# Nanobody mutations against Leptospira FlgA

The target is the flagella basal body P-ring formation protein FlgA C-terminal domain-containing protein of Leptospira interrogans.

Target sequence: MHIDWTIKDSKHEKVLSTFRIFSKGRDFIPEAVVRSVSKILASIPPSGSVLKVKDEDLIVNVGALDGLKKGSKIQIYNSSGKSGEATIEEIDYFLSRAVPDNGINGLKTISEGDRIFWKR

Starting nanobody, numbered sequentially: EVQLVESGGGVVQPGGSLRLSCAASGFTLSIYRTYWYRQAAGIERELIARIFPSGSTDYVDSVKGRFTISRDNSENTMYLQMNSLRAEDTGLYYCAKPLSTYPGDFDKIWGQGTLVTVSS

This is the structural model for those sequences.
């Protein structure tokens, strides 16, 4: 028996993860639920939001304590879908400055409140 | 004690070239992301190029392919090579550094500006 999971960000229509849980035996439902929860928690990517858009860069509300470092790539989404990609250039504990991958011109598609995601 | 001094502006014909210099004192230029801005009459200052501590650069679309920002760390000086100049490139050119390396700090220290006039 299996359970198929699809994890979405309902606000941004982004599929975060898909996976299948297999279980067998007389306690398959409780076991499948426990393993599903564990896999769901492991599959949620780290996230944050755009705090400020300035004429040169983005400020995001995540930093070194969230697992970011200089050079980390982030994906940026609004309610319509992907609004950009950026690279972390300067980092503090709770804040970072990111540069859009299209440089100065990439700021045109990114707004305050957009969600960001990155890979661990 | 911290200063940025621009030089190299002047009058040039369309299609000509100029090289601007930004001599820095009181700080090490290469630890900051640093910028060239320009201001035409009646218009707000616009960012046109920047260089990062890594040596990476980017440019606004209007100057891309014509202007090159560079840095000489031994002279603590930043440059802007401007080729294929056009009448719309006329303006006051400023170099700038951020007040600090903190990600949330958008305040800048400015040079005095050097005037570029593209005219026949």
């Amino acid at each position: 028996m299996h359970i198929d999971w699809t994890i979405k960000d309902s606000k941004h229509e982004k599929v975060l993860s898909t996976f299948r849980i297999f279980s067998k035996g007389r306690d398959f439902i409780p076991e499948a639920v426990v393993r599903s929860v564990s896999k769901i928690l492991a599959s949620i990517p780290p996230s944050g939001s755009v705090l400020k858009v300035k004429d040169e860069d983005l400020i995001v509300n995540v930093g070194a304590l969230d697992g970011l470092k200089k050079g980390s790539k982030i994906q940026i989404y609004n309610s319509s879908g992907k609004s950009g990609e950026a690279t972390i250039e300067e980092i503090d504990y709770f804040l970072s400055r990111a540069v859009p991958d299209n440089g100065i011109n990439g700021l045109k598609t990114i707004s305050e409140g957009d969600r960001i995601f990155w890979k661990r | 004690e911290v200063q940025l001094v621009e030089s190299g502006g002047g009058v040039v014909q369309p299609g000509g070239s100029l090289r601007l210099s930004c001599a820095a004192s009181g700080f090490t230029l290469s630890i900051y992301r640093t910028y060239w801005y320009r201001q035409a009459a009646g218009i707000e200052r616009e960012l046109i190029a920047r260089i990062f501590p890594s040596g990476s650069t980017d440019y606004v679309d209007s100057v891309k392919g014509r202007f090159t920002i560079s840095r000489d760390n031994s002279e603590n000086t930043m440059y802007l090579q401007m080729n294929s100049l056009r009448a719309e490139d006329t303006g006051l050119y400023y170099c700038a550094k951020p007040l600090s390396t903190y990600p949330g700090d958008f305040d800048k220290i400015w040079g005095q500006g050097t005037l570029v006039t593209v005219s026949s």

All structures and binding outcomes here are predictions, with no experimental measurements behind them.

## Step 1: tyrosine 102 to phenylalanine

The predicted outcome of this mutation, against the starting template, is a loss. Tyr102 in CDR3 rests against target Asp92, and the variant has no reliable pose. Only a hydroxyl is removed, suggesting that this acidic neighbor prefers a polar ring.

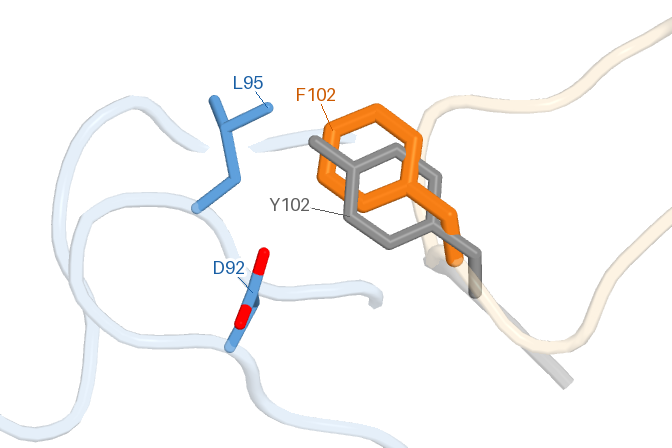
Tyrosine 102 to phenylalanine, with the old side chain gray, the new one orange, and target Asp92 and Leu95 blue. Throughout, dashed lines are the polar contacts of just the one model drawn; the text goes by what most predictions agree on, which may be fewer bonds.

## Step 2: proline 103 to tyrosine, phenylalanine 106 to glutamate

Modelled binding is worse than the template's. Binder Pro103 nestles against target residues 90–92, Ser96 and Arg97, while Phe106 meets target Lys52, Lys54 and Ile59. The variant cannot be placed confidently, and either mutation could be responsible.

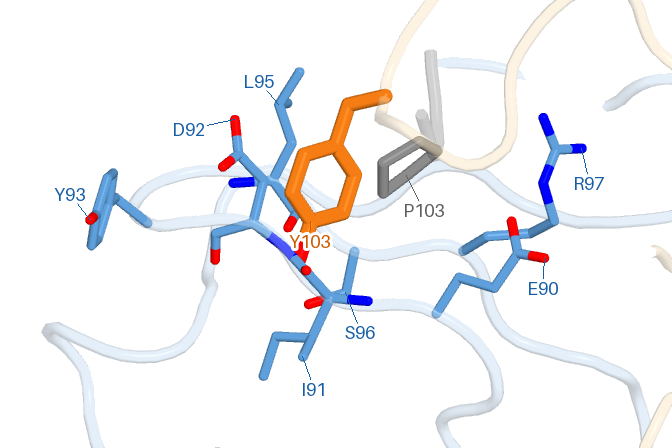
Proline 103 to tyrosine, overlaid on the earlier pose, near target Glu90, Asp92 and Arg97.

## Step 3: aspartate 58 to glutamate

This variant is expected to bind better and becomes the template. Both acids lie against target Gly103 and Ile104, but binder Asp61 gains a backbone hydrogen bond to target Asn105, and Phe106 reaches target Glu56. Binder Arg33 stops packing against target Arg97. The extra methylene may let the interface settle differently.

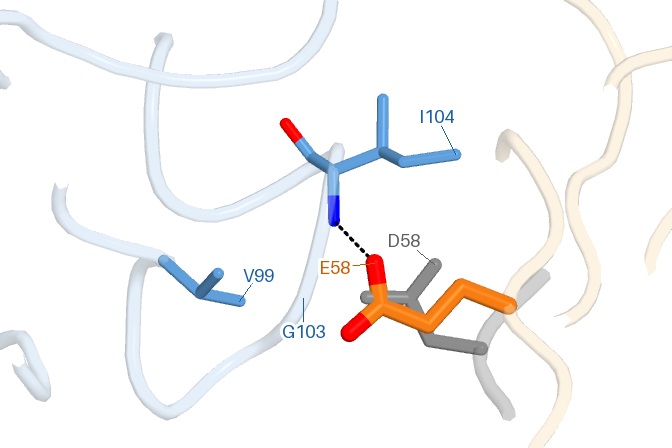
Aspartate 58 to glutamate beside target Val99, Gly103 and Ile104.

## Step 4: threonine 101 to aspartate, glycine 104 to isoleucine

The computed consequence for complex formation is a gain, and both mutations are kept. Binder position 101 only grazes target Glu90, before and after. The new isoleucine packs against target Ile59, which glycine hardly reaches, while binder Pro103 loses its contacts with target Arg97. Added hydrophobic contact may help, but neither mutation is tested alone.

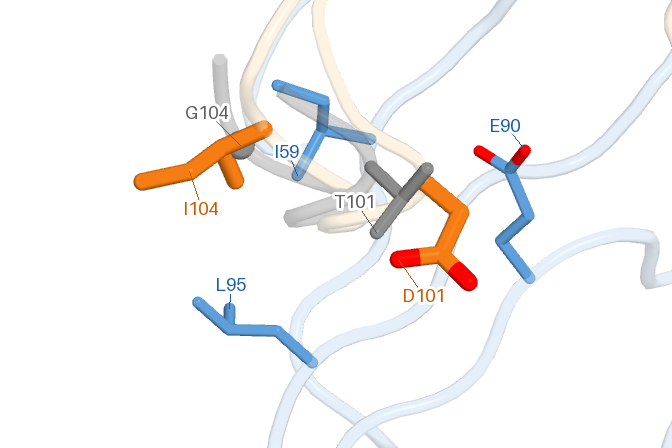
Glycine 104 to isoleucine and threonine 101 to aspartate near target Ile59, Glu90 and Leu95.

## Step 5: phenylalanine 106 to leucine

With leucine, the binder is predicted to grip far worse than the template. Phe106 spans target Lys54, Glu56, Asp57, Ile59 and Arg97, and its replacement yields no dependable pose. Hydrophobicity alone appears insufficient for this largely charged patch.

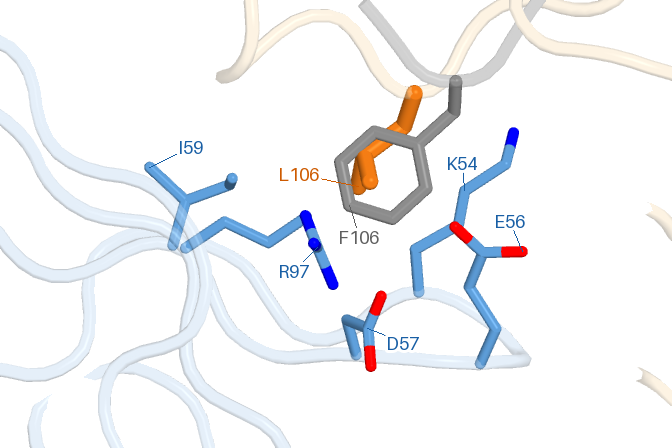
Phenylalanine 106 to leucine among target Lys54, Glu56, Asp57, Ile59 and Arg97.

## Step 6: arginine 50 to histidine, aspartate 101 to tyrosine

Against the template, the modelled outcome is a large loss, with no convincing pose. Binder Arg50 forms a salt bridge with target Asp57 and a hydrogen bond to the Glu56 backbone, whereas binder Asp101 merely brushes target Glu90. The shorter, mostly neutral histidine is the likelier cause, though the pairing leaves this open.

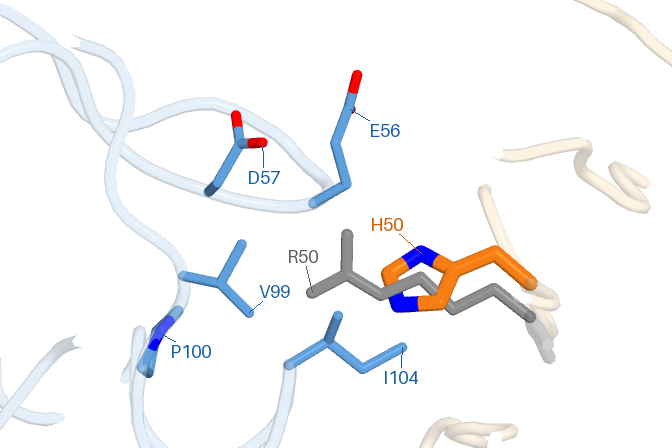
Arginine 50 to histidine near target Glu56, Asp57 and Ile104.

## Step 7: tyrosine 35 to phenylalanine

Predicted binding is better than the template's, so Phe35 is carried forward. The ring stays against target Glu56 but gives up its hydrogen bond. Binder Arg33 switches its salt bridge from target Glu90 to Glu56, and binder Tyr37 gains packing against target Asp55. Removing the hydroxyl may free Glu56 for a charged partner, outweighing binder Arg50's new proximity to the target's positive Arg97.

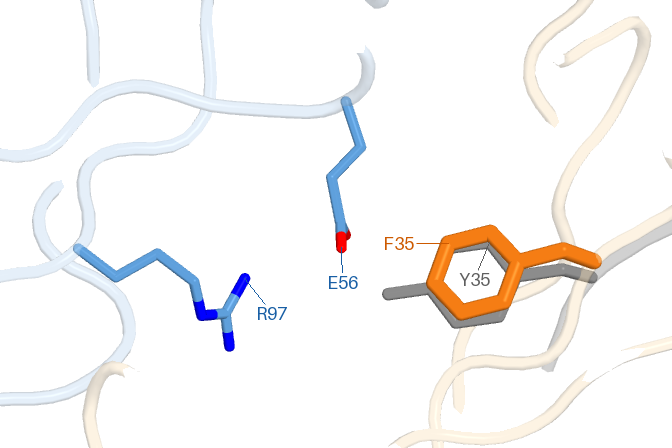
Tyrosine 35 to phenylalanine beside target Glu56 and Arg97.

## Step 8: arginine 33 to glutamate, phenylalanine 106 to lysine

This variant is expected to bind about as well as the template, which stays. Binder position 33 trades a salt bridge with target Glu56 for one with Arg97, but sits near the target's acidic Asp57 and Glu89. Lys106 replaces broad ring packing with a salt bridge to target Glu90 and a backbone hydrogen bond to Lys54. Binder Arg50 also loses its bridge to Glu56, so gains and losses plausibly cancel.

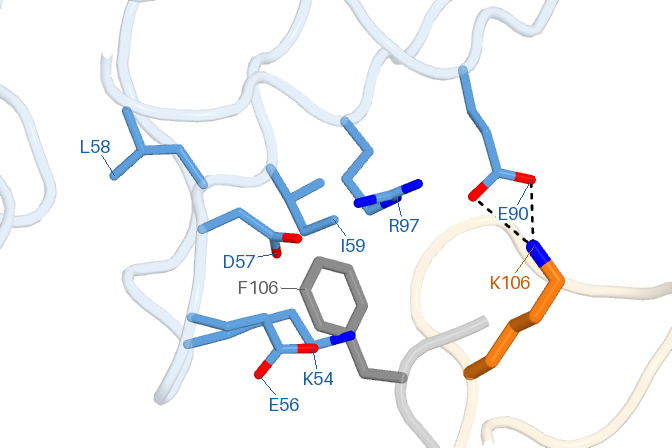
Phenylalanine 106 to lysine near target Lys54, Ile59, Glu90 and Arg97.

## Step 9: phenylalanine 52 to leucine

For complex formation, the computed consequence is a large loss. Binder Phe52 only skims target Val99 in the template, yet the variant has no trustworthy pose. The contacts do not explain this result.

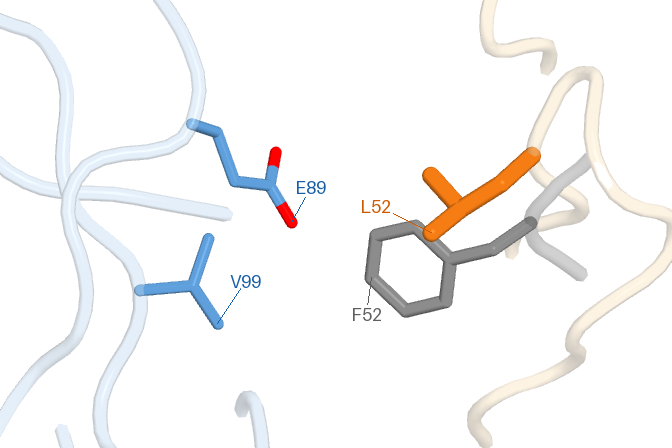
Phenylalanine 52 to leucine beside target Glu89 and Val99.

## Step 10: phenylalanine 52 to valine, phenylalanine 106 to tryptophan

With this pair, the modelled grip is far worse than the template's, and the pose is uncertain. Tryptophan may crowd the patch around target Ile59 that Phe106 occupies, but losing the ring near target Val99 could suffice, as step 9 suggests.

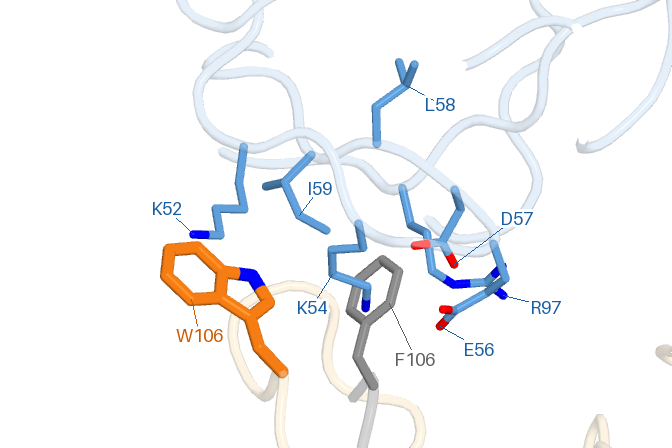
Phenylalanine 106 to tryptophan among target Lys52, Lys54, Glu56, Ile59 and Arg97.

## Step 11: phenylalanine 35 to asparagine, glutamate 58 to proline

The predicted outcome relative to the template is a large loss, without a reliable pose. Binder Phe35 leans on target Glu56, and Glu58 by now accepts a hydrogen bond from the backbone of target Ile104. Asparagine offers less packing surface and proline's side chain cannot make that bond, so either could contribute.

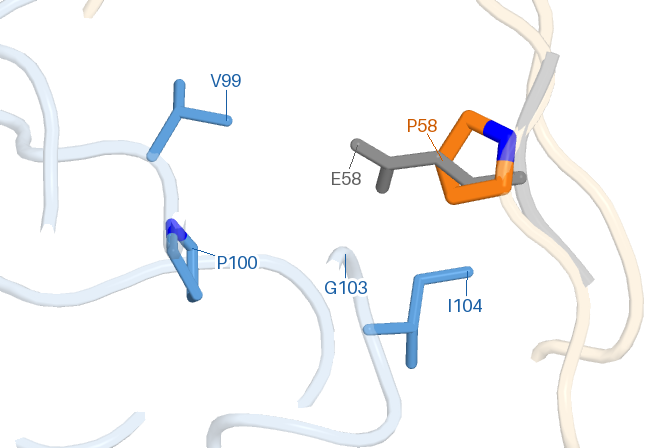
Glutamate 58 to proline, overlaid on the earlier pose, near target Gly103 and Ile104.

## Step 12: phenylalanine 106 to histidine, lysine 108 to tyrosine

Computed binding is far worse than the template's, and no clear pose emerges. Tyrosine cannot reproduce binder Lys108's salt bridge with target Glu56, while histidine offers the target's Ile59 patch a smaller, more polar ring. Their effects cannot be separated.

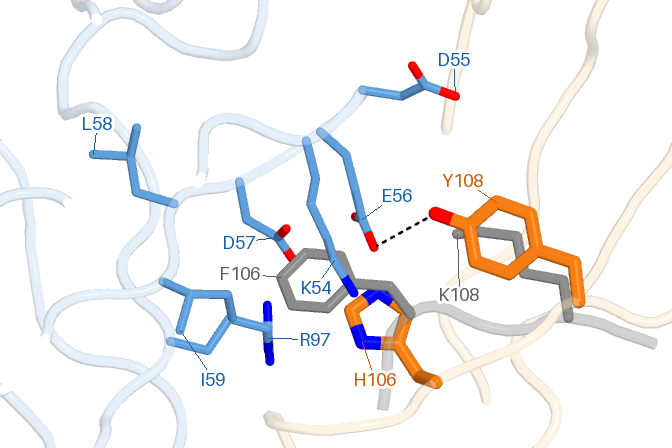
Phenylalanine 106 to histidine and lysine 108 to tyrosine near target Lys54, Glu56 and Ile59.

## Step 13: isoleucine 31 to arginine, isoleucine 104 to alanine

This variant is expected to bind better and becomes the template. Binder position 31 has no consistent target contact with either side chain. Binder Ile104, by now lying against target Leu95, Ser96 and Arg97, gives way to an alanine that just brushes target Ile59 and Leu95. These contacts do not account for the gain.

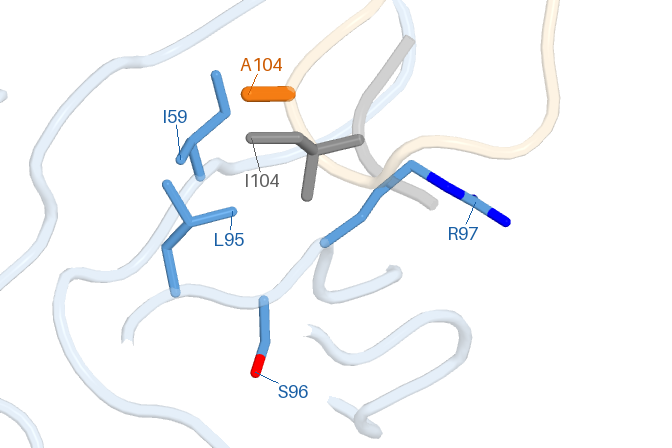
Isoleucine 104 to alanine beside target Ile59, Leu95, Ser96 and Arg97.

## Step 14: arginine 50 to phenylalanine

The predicted consequence for the complex is a large loss. In the template, Arg50 forms salt bridges with target Glu56 and Asp57, bonds to the Glu56 backbone and lies against target Ile104. Phenylalanine gives no dependable pose, probably because this acidic loop needs a positive hydrogen-bond donor.

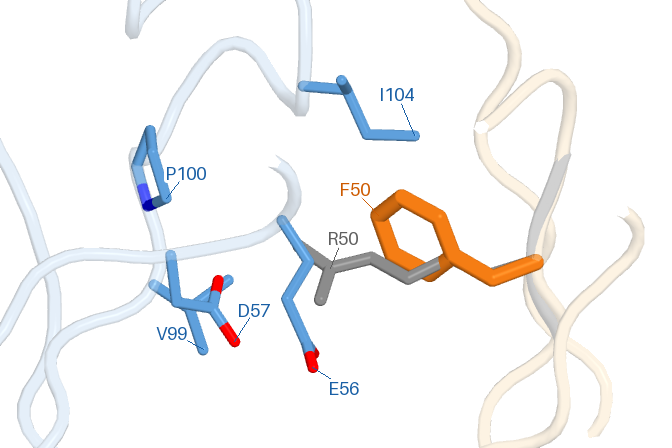
Arginine 50 to phenylalanine, overlaid on the earlier pose, near target Glu56, Asp57 and Ile104.

## Step 15: glutamate 58 to aspartate, phenylalanine 106 to arginine

With these mutations, the binder is predicted to grip far worse than the template. Asp58 keeps its packing but loses the hydrogen bond to target Ile104. Arg106 pairs with target Glu56 and Asp57 but approaches the target's Arg97, and binder Arg50 loses its Asp57 bridge. Competition between the binder's arginines may compound the cost of reversing step 3.

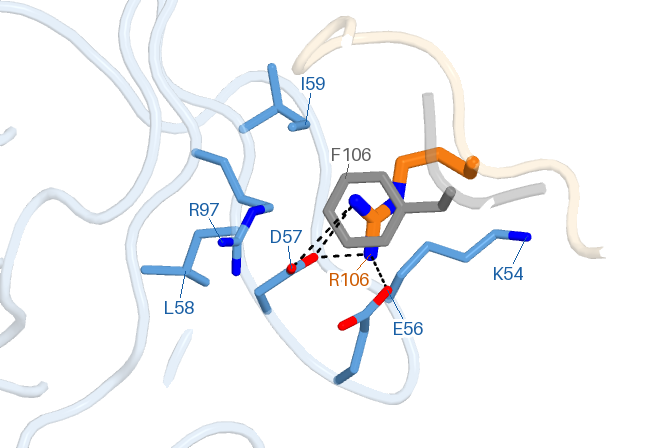
Phenylalanine 106 to arginine among target Lys54, Glu56, Asp57, Ile59 and Arg97.

## Step 16: phenylalanine 35 to tyrosine

Compared with the template, the modelled outcome is a loss. The hydrogen bond to target Glu56 returns, binder Arg33 swings back from Glu56 to target Glu90, and Tyr37 loses its packing against target Asp55. This mirrors step 7, supporting the inference that the hydroxyl displaces a better partner.

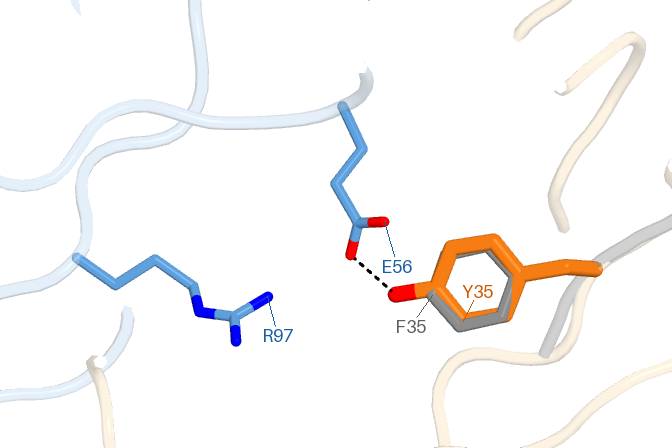
Phenylalanine 35 to tyrosine beside target Glu56 and Arg97.

## What the target wants

The best design comes from step 13 and carries Arg31, Phe35, Glu58, Asp101 and Ala104. It is predicted to bind far better than the start, with a confidently modelled interface.

Final sequence: EVQLVESGGGVVQPGGSLRLSCAASGFTLSRYRTFWYRQAAGIERELIARIFPSGSTEYVDSVKGRFTISRDNSENTMYLQMNSLRAEDTGLYYCAKPLSDYPADFDKIWGQGTLVTVSS

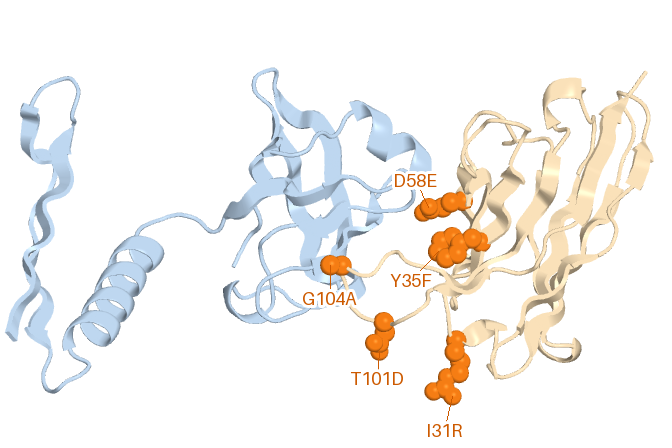
The final complex, with the target pale blue, the binder pale orange and side chains that differ from the start as orange spheres.

The predictions favor surrounding the target's acidic Asp55–Asp57 loop with positive charge from binder Arg33, Arg50 and Lys108, supported by Tyr37, Leu47 and a hydroxyl-free ring at 35. Around the start of the target's helix, they favor glutamate over aspartate at binder position 58, where it reaches the backbone of target Ile104. Binder Tyr59 and Asp61 hydrogen-bond to target Asn105, and Asp61 also pairs with target Lys108.

In CDR3, Pro103 and Phe106 supply the broad packing. The only replacement of Phe106 that holds level is lysine, together with glutamate at 33. The predictions argue against leucine at 106, removing the charge at 50, or trimming Phe52 or Tyr102 just because their contacts look sparse.